An arginine stood out at this site on the leucine-responsive regulatory protein of Pseudomonadota, a lone positive charge on a largely nonpolar helical surface beside a β-strand. The binder was a 68-residue miniprotein. Everything said here about structure and binding came from computed predictions, and none of it was measured.

Target sequence: MNLDAYDKKIIKELSSDGRMSVSELADRIGLSKTPCQNRLKRLIENEYILGFKAIVNHAKLDMEMVAFTEVTMSDTKESALAAFNTAVSKIPEIEQCHLIAGTFDYLLKIRTRNMNQYRKILAETVSVLPFIESTSTYVSMQPIKEQG

Starting binder: SRPKNPKLLDVRVGVTPDRLFIGLKFKYDDLEDKEQREKDERETRRVFDELGRIYDDFMERQREKAAQ

Structure prediction before any mutation:
């Protein structure tokens, strides 16, 4: 399925304001309401738009500490990576996990309340990840730019 | 699977008026000696208590600067 100019404008506008009404969206892109709604529905159904979520002020929820954790695996065969990926996907404190083409295997972004909670995550959660060999952690001083 | 033992290998801390650096390195193994696991855990707790104070102090100073 190819996106046309209207579809691309819908994605662009909603990337900036996910709560924009269908009426306002239609006005901005030059369609009436019904065809705009139909396009939006199709974009969601075809997974061009995966969803919408709140942008959360984590500091106000007492969840302001972020650590970036490099993971080295003891085994990097396809099955080992699959097991790690499955285990990581179940951990809500791990906001991101990336397989890295570099000197270590994964980069994790871990969000916690404080340093002591991060220790508990390492001891109780990270330590059960399959094939983990070592980690190197860097604590974020300040998020300068984050999506969402 | 059973939890591996997280052993703290290295701690690096740097503090200046404008910057904080905290680096931590762990090795994970299948240590079964309960006494040694408890010793490793106590050392890690002690280190993280100090790092927590350093982090919280720095973050408080940054909030005070922003409020000026």
């Amino acid at each position: 399925m190819n996106l046309d100019a209207y579809d691309k404008k819908i994605i662009k506008e909603l990337s900036s304001d996910g709560r924009m009404s269908v009426s306002e969206l239609a006005d901005r892109i030059g369609l009436s309401k019904t065809p705009c709604q139909n396009r939006l529905k199709r974009l969601i159904e075809n997974e061009y738009i995966l969803g919408f979520k709140a942008i959360v002020n984590h500091a106000k929820l007492d969840m302001e500490m972020v650590a970036f954790t490099e993971v080295t695996m003891s085994d990097t065969k396809e099955s080992a990576l699959a097991a790690f990926n499955t285990a990581v996907s179940k951990i809500p404190e791990i906001e991101q996990c990336h397989l890295i083409a570099g000197t270590f295997d994964y980069l994790l972004k871990i969000r916690t309340r404080n340093m002591n909670q991060y220790r508990k995550i390492l001891a109780e959660t990270v330590s059960v990840l399959p094939f983990i060999e070592s980690t190197s952690t860097y604590v974020s001083m300040q998020p300068i730019k984050e999506q969402g | 699977s059973r939890p591996k033992n997280p052993k703290l290998l290295d701690v690096r801390v740097g503090v200046t008026p404008d910057r904080l650096f905290i680096g931590l390195k762990f090795k994970y193994d299948d240590l079964e000696d309960k006494e040694q696991r408890e010793k490793d855990e106590r050392e890690t707790r002690r280190v993280f208590d100090e790092l927590g104070r350093i982090y919280d102090d720095f973050m408080e100073r940054q909030r005070e600067k922003a409020a000026q």

The binder's second strand paired with the target's backbone from Glu133 to Val139, while its helix lay against the target's Met115, Tyr118 and that arginine, Arg119. Residues numbered 64 or higher below belong to the target, and the rest to the binder. Each mutant was made from, and compared with, the best design so far, called the reference.

## Position 1

In the model, threonine in place of Ser1 appeared to leave the binder no better or worse at binding. Neither residue made a lasting contact with the target from the tip of the N-terminal loop, and the starting design remained the reference.

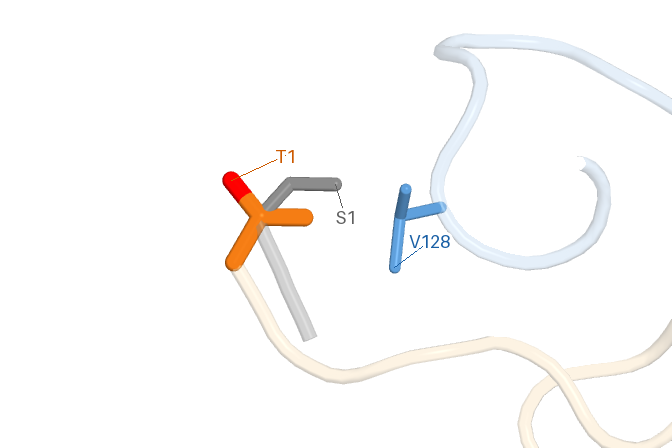
Threonine in place of Ser1 near the target's Val128, with the old side chain gray, the new one orange and target residues blue. Dashes in these pictures mark polar contacts in a single prediction; some don't hold up in repeat predictions, and the text doesn't count them.

## Position 23

With tyrosine in place of Gly23, predicted binding went up. The glycine, in the pairing strand, had only grazed the target's Thr137. Tyrosine lay against Ser136 and Tyr138 and hydrogen-bonded to Ser136, although the binder's Leu24 lost its packing with Thr137. The ring probably covered surface that glycine had left bare, and this mutant became the reference.

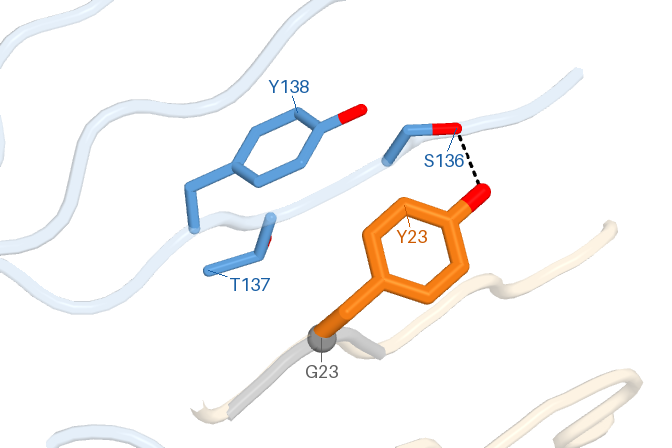
Tyrosine in place of Gly23, with the target's Ser136, Thr137 and Tyr138.

## Position 24, lysine

With lysine in place of Leu24, the complex was predicted to form far less readily. Lysine kept the backbone hydrogen bond to the target's Thr137 and even added side-chain contact with Tyr118 and Thr137. The likely cost was burying a charge in nonpolar surroundings without a partner. Leucine stayed.

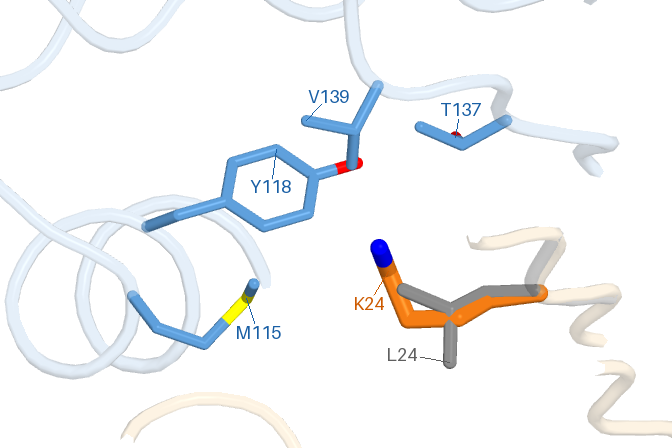
Lysine in place of Leu24, with the target's Met115, Tyr118, Thr137 and Val139.

## Position 24, proline

The mutant with proline in place of Leu24 was impaired in predicted binding. Proline touched the target's Thr137 and retained a backbone bond to it, but the bond between Ile22 and Val139 disappeared, as did the contacts of Tyr28 with Val126 and Phe48 with Tyr118. Lacking an amide hydrogen, proline probably distorted the strand, and it was dropped.

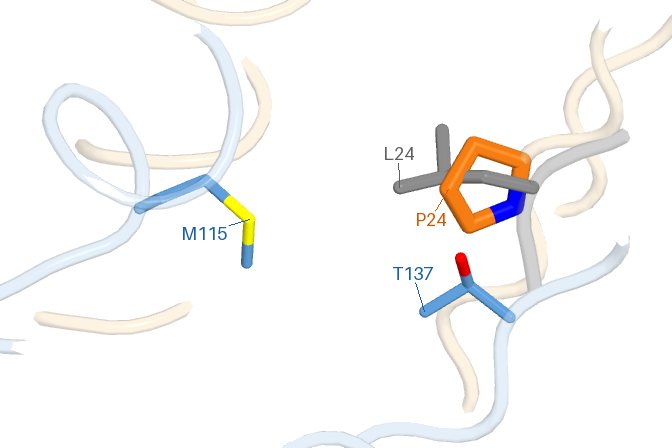
Proline in place of Leu24, with the target's Met115 and Thr137.

## Positions 21 and 45

Lysines in place of Phe21 and Arg45 kept the modelled grip as it was. The strand lost its position 21 contact with the target's Tyr138. On the helix, Lys45 still leaned on Arg119, without the close approach of like charges seen with arginine. The effects may have cancelled or both been small, and neither substitution was kept.

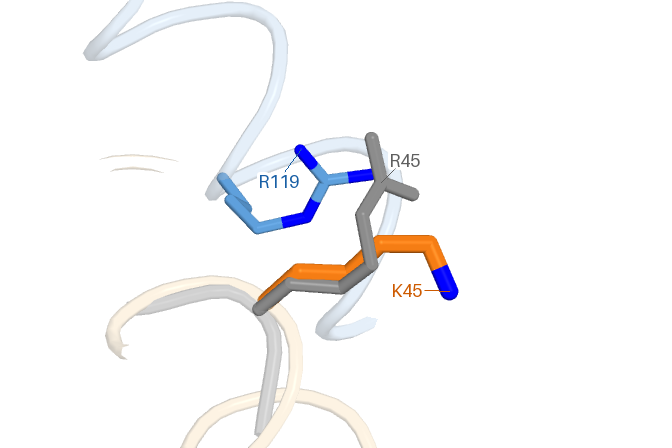
Lysine in place of Arg45, with the target's Arg119.

## Positions 55 and 58

Isoleucine in place of Tyr55, with valine in place of Phe58, appeared to leave the modelled binder worse at binding. Tyr55 had reached from the helix to the target's Met65, Met115 and Val139, whereas isoleucine reached only Met115. Valine lost Met141, and the salt bridge from Arg63 to Glu64 also went. The smaller side chains presumably could not span the gap, so both rings stayed.

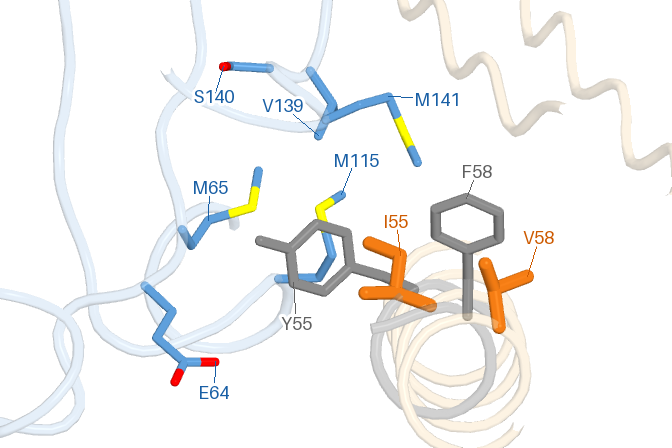
Isoleucine and valine in place of Tyr55 and Phe58, with the target's Met65, Met115, Val139 and Met141.

## Positions 24 and 52

With phenylalanine in place of Leu24 and aspartate in place of Gly52, predicted binding stayed put. Phe24 nestled among the target's Met115, Tyr118, Leu122 and Thr137, and Asp52, on the helix, hydrogen-bonded to Asn116 and the Met115 backbone. However, Tyr28, Phe48 and Tyr55 lost contact with Val126, Tyr118 and Met115, respectively. New contacts seemed to displace old ones, and the reference stood.

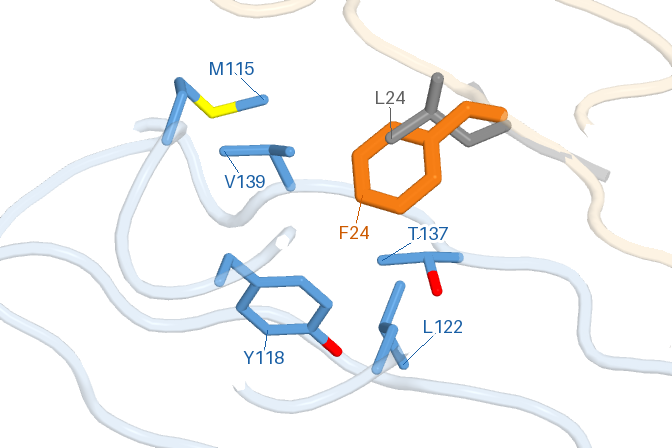
Phenylalanine in place of Leu24, with the target's Met115, Tyr118, Leu122 and Thr137.

## Positions 23 and 45

With phenylalanine in place of Tyr23 and lysine in place of Arg45, the modelled complex formed about as readily. Phe23 still covered the target's Ser136 and Tyr138 without the hydrogen bond, and Lys45 stayed against Arg119. This suggested that the ring at 23 mattered more than its hydroxyl. Neither substitution was carried forward.

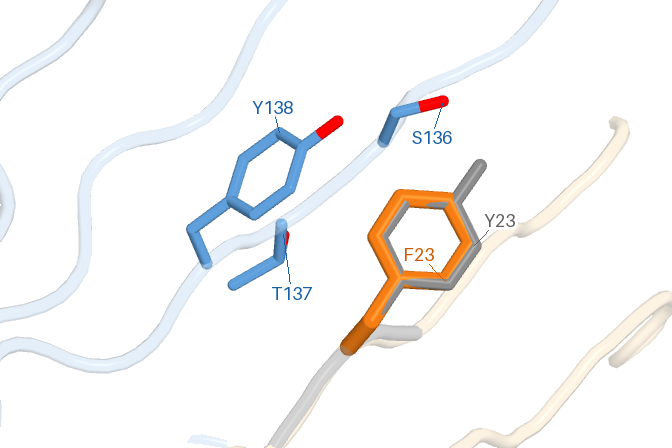
Phenylalanine in place of Tyr23, with the target's Ser136, Thr137 and Tyr138.

## Positions 6 and 24

The mutant with valine in place of Pro6 and methionine in place of Leu24 was improved in predicted binding. Pro6, in the first strand, had only brushed the target's Ser127, while valine reached Leu122. Met24 kept the backbone bond and lay against Tyr118 and Thr137, as lysine had, but without a charge. Thr44 lost touch with Arg119. Either substitution could have supplied the gain, and both entered the reference.

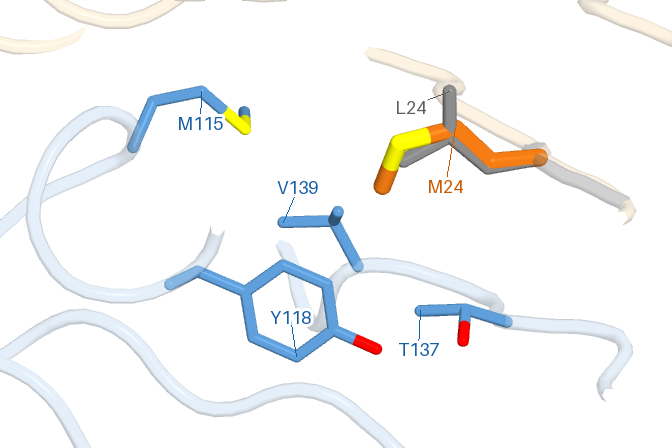
Methionine in place of Leu24, with the target's Met115, Tyr118, Thr137 and Val139.

## Position 28

Histidine in place of Tyr28 left the predicted grip about as it was. At this end of the pairing strand, tyrosine had touched the target's Leu122, Val126, Ser127 and Ile132 through Thr135. Histidine kept most of that, including the hydrogen bonds to Glu133 and Thr135, and traded packing with Val126 and Ser127 for a bond to Ser127. A smaller ring seemed adequate, but tyrosine stayed.

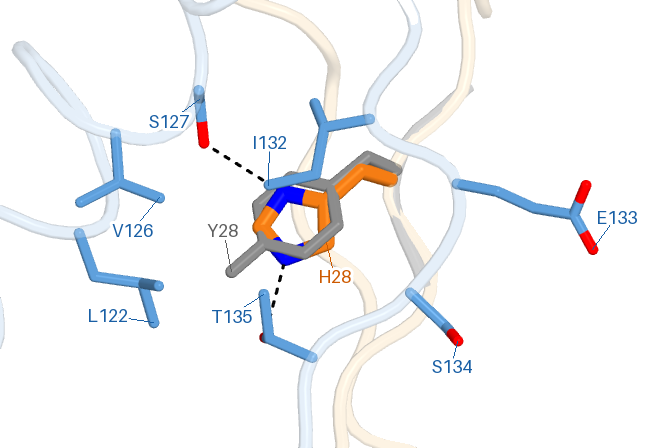
Histidine in place of Tyr28, with the target's Leu122, Val126, Ser127, Ile132 and Thr135.

## Position 59

Glutamate in place of Met59 appeared to make no difference to modelled binding. Methionine, late in the helix, had scarcely met the target's Glu64. Glutamate put a like charge beside it, and the Arg63 salt bridge was lost. Solvent may have softened the repulsion, and the reference was unchanged.

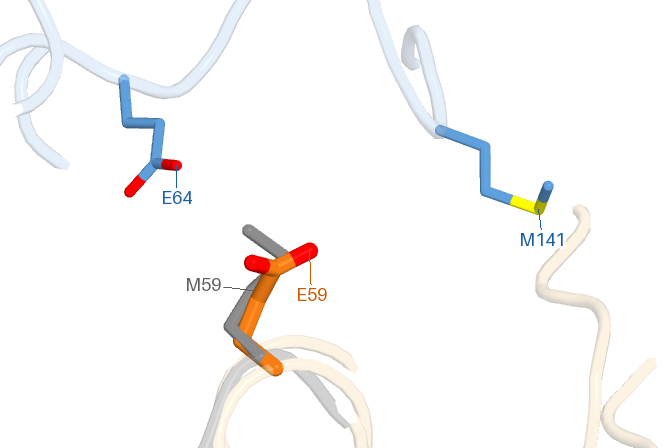
Glutamate in place of Met59, with the target's Glu64 and Met141.

## Positions 3 and 20

With tyrosine in place of Pro3 and histidine in place of Leu20, predicted binding went down. Tyr3 kept the loop's contact with the target's Val128 and added Glu124, but His20 largely withdrew from Met141, which Ile22 and Tyr55 now touched. Val6 lost Leu122, and Phe21 lost Tyr138. A looser loop or poorer nonpolar packing could have been responsible, and both substitutions were discarded.

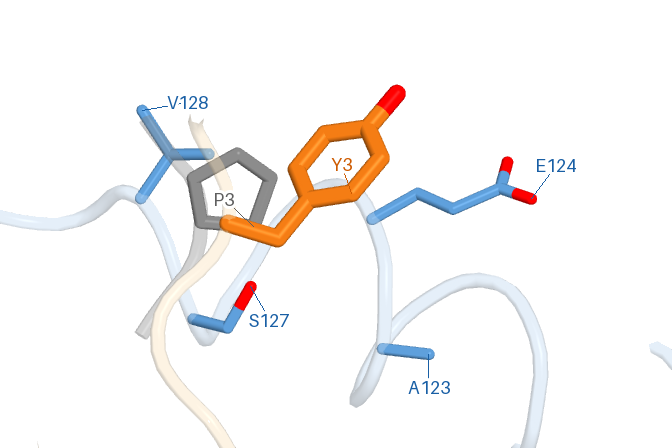
Tyrosine in place of Pro3, with the target's Glu124 and Val128.

## Positions 28 and 59

With phenylalanine in place of Tyr28 and lysine in place of Met59, the complex was predicted to form more readily. Phe28 preserved all of tyrosine's packing and the backbone bond to the target's Glu133, giving up only the hydrogen bond to Thr135. Lys59 gained a bond to the Met141 backbone. The two contributions could not be separated, and the pair became the reference.

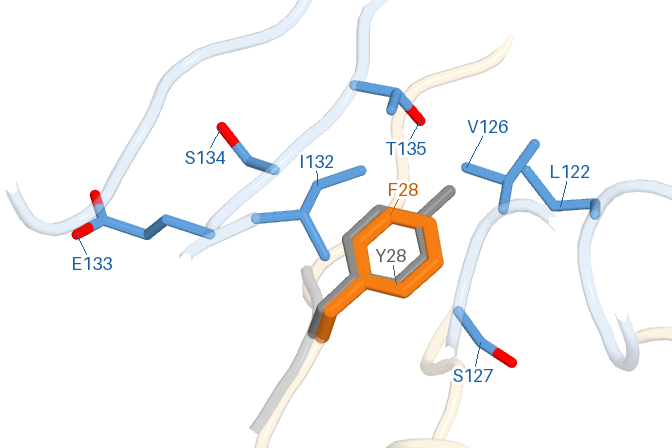
Phenylalanine in place of Tyr28, with the target's Leu122, Val126, Ile132 and Thr135.

## Position 4

The mutant with glutamate in place of Lys4 was impaired in predicted binding. Lysine had bonded backbone to backbone with the target's Ser127 and lain along Ile132, while glutamate merely touched Ser127. Pro3 also lost Val128, and Phe28 lost Val126. Lysine's long aliphatic stem probably helped seat the loop, and it was retained.

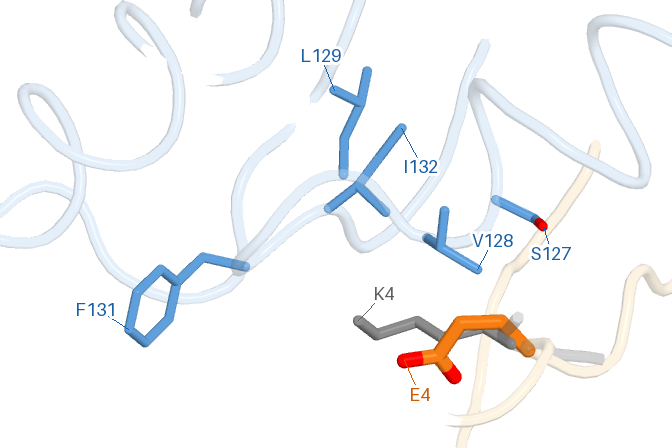
Glutamate in place of Lys4, with the target's Ser127, Val128 and Ile132.

## Positions 21 and 28

Alanine in place of Phe21, with valine in place of Phe28, greatly loosened the predicted grip. Ala21 lost the target's Tyr138, and Val28 kept only Ser127, Ile132 and the Glu133 backbone bond. Lys4 and Leu20 slipped off Ile132 and Met141. Since losing Phe21 had been tolerated in another pair, the missing ring at 28 was the likelier cause, though it was not isolated. The reference stood.

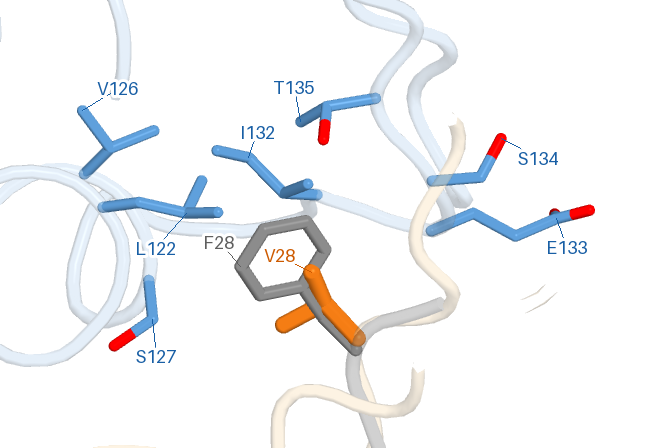
Valine in place of Phe28, with the target's Leu122, Val126, Ser127 and Ile132.

## Position 63

In the model, tyrosine in place of Arg63 left the binder neither better nor worse at binding. Near the end of the helix, a hydrogen bond replaced the salt bridge to the target's Glu64, suggesting that the charge was dispensable. Arginine stayed.

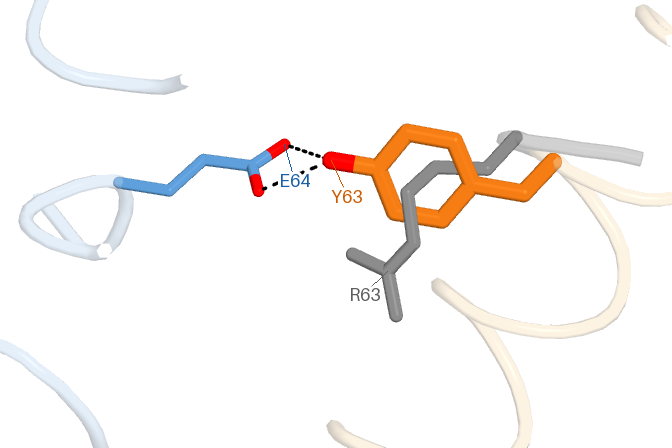
Tyrosine in place of Arg63, with the target's Glu64.

## Positions 45 and 55

With asparagine in place of Arg45 and leucine in place of Tyr55, predicted binding fell. Asn45 still touched the target's Arg119, without the like charge, but Leu55 held only Met65 and lost Met115 and Val139. Lys59 moved from the Met141 backbone to Glu64. The shorter reach at 55 was again a plausible cause, and neither substitution was kept.

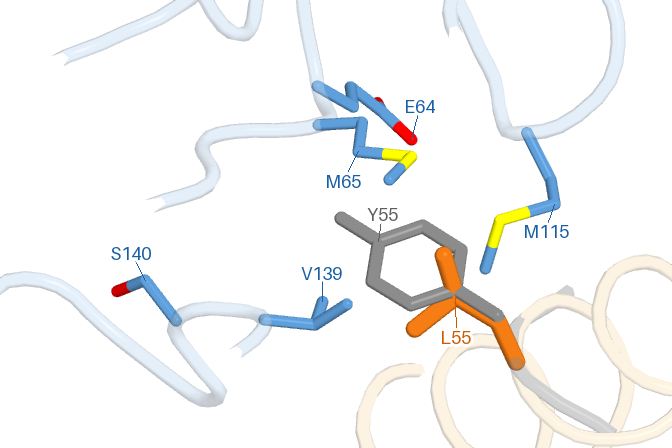
Leucine in place of Tyr55, with the target's Met65, Met115 and Val139.

## Positions 3 and 25

With methionine in place of Pro3 and histidine in place of Lys25, the modelled complex formed far less readily. Lys25, in the pairing strand, had hardly engaged the target, whereas histidine hydrogen-bonded to Ser136 and the Thr135 backbone. Met3, however, only skimmed Val128 and its neighbours, Lys4 lost Ile132 and its Ser127 bond, and Val6 lost Leu122. Proline's rigidity may have held this loop in position. The mutant was set aside.

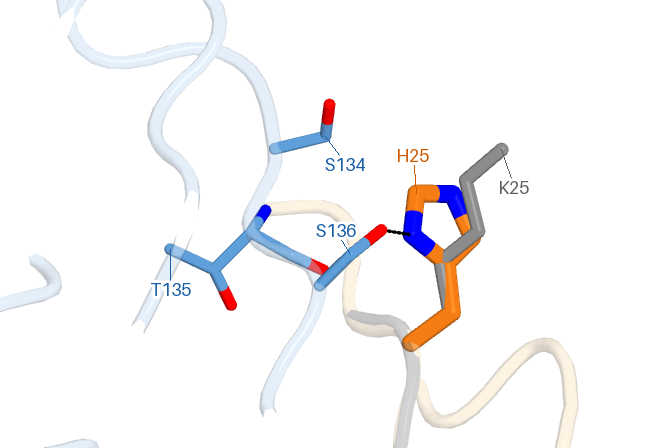
Histidine in place of Lys25, with the target's Ser134, Thr135 and Ser136.

## Positions 19 and 55

The mutant with tryptophan in place of Arg19 and valine in place of Tyr55 was impaired in predicted binding. Trp19 lost arginine's contact with the target's Met141, and Val55 made only glancing contact with Met115. Lys59 left Met141 for Glu64, whose bridge to Arg63 broke. This end of the interface seemed to have lost support from both strand and helix, and the reference stood.

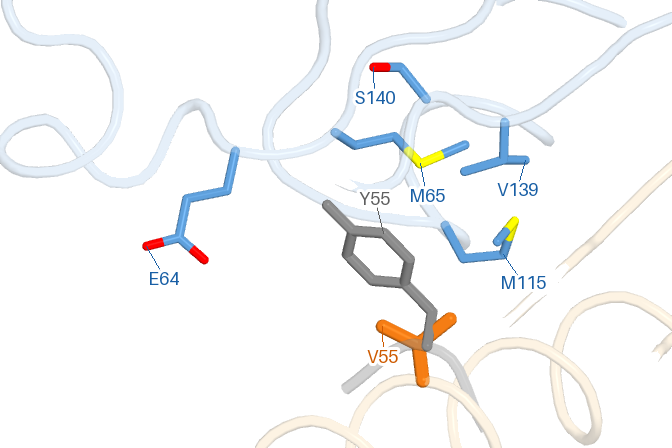
Valine in place of Tyr55, with the target's Met65, Met115 and Val139.

## What the target favored

The best design carried Val6, Tyr23, Met24, Phe28 and Lys59. It was predicted to bind far better than the starting design, with a confidently modelled interface.

Final binder: SRPKNVKLLDVRVGVTPDRLFIYMKFKFDDLEDKEQREKDERETRRVFDELGRIYDDFKERQREKAAQ

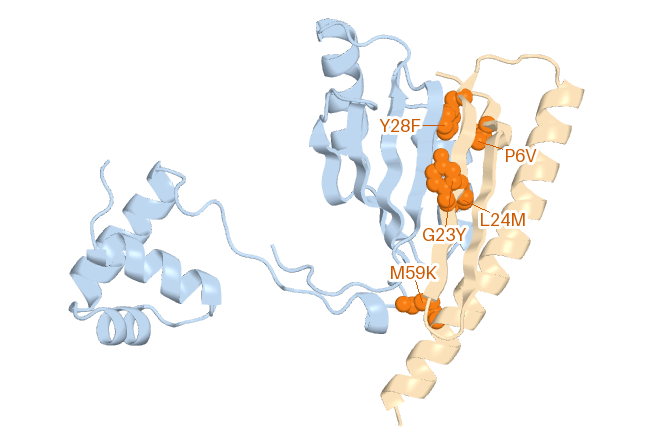
The final complex, with the target pale blue, the binder pale orange and side chains that differ from the start as orange spheres.

The predictions favored an unbroken binder strand, with positions 22, 24, 26 and 28 bonded to the backbone of the target's Val139, Thr137, Thr135 and Glu133. Along it they favored an aromatic ring at 23 over Ser136 and Tyr138, the clearest single gain, an uncharged nonpolar side chain at 24 near Tyr118, and a ring at 28 between Leu122 and Ile132. On the binder's helix, Phe48 covered the Met115 to Leu122 surface, and Tyr55 bridged Met65, Met115 and Val139. Pro3 and Lys4 appeared to seat the loop at Ser127 and Val128, while Val6 and Lys59 were supported only as members of pairs.

The predictions disfavored lysine or proline at 24 and glutamate at 4. Every mutant that replaced Pro3, or put an aliphatic residue at 28 or 55, also fared worse, though always alongside another substitution. Charges near the target's Glu64 and Arg119 seemed to matter little, and extra hydrogen bonds brought no predicted gain when the surrounding packing was lost.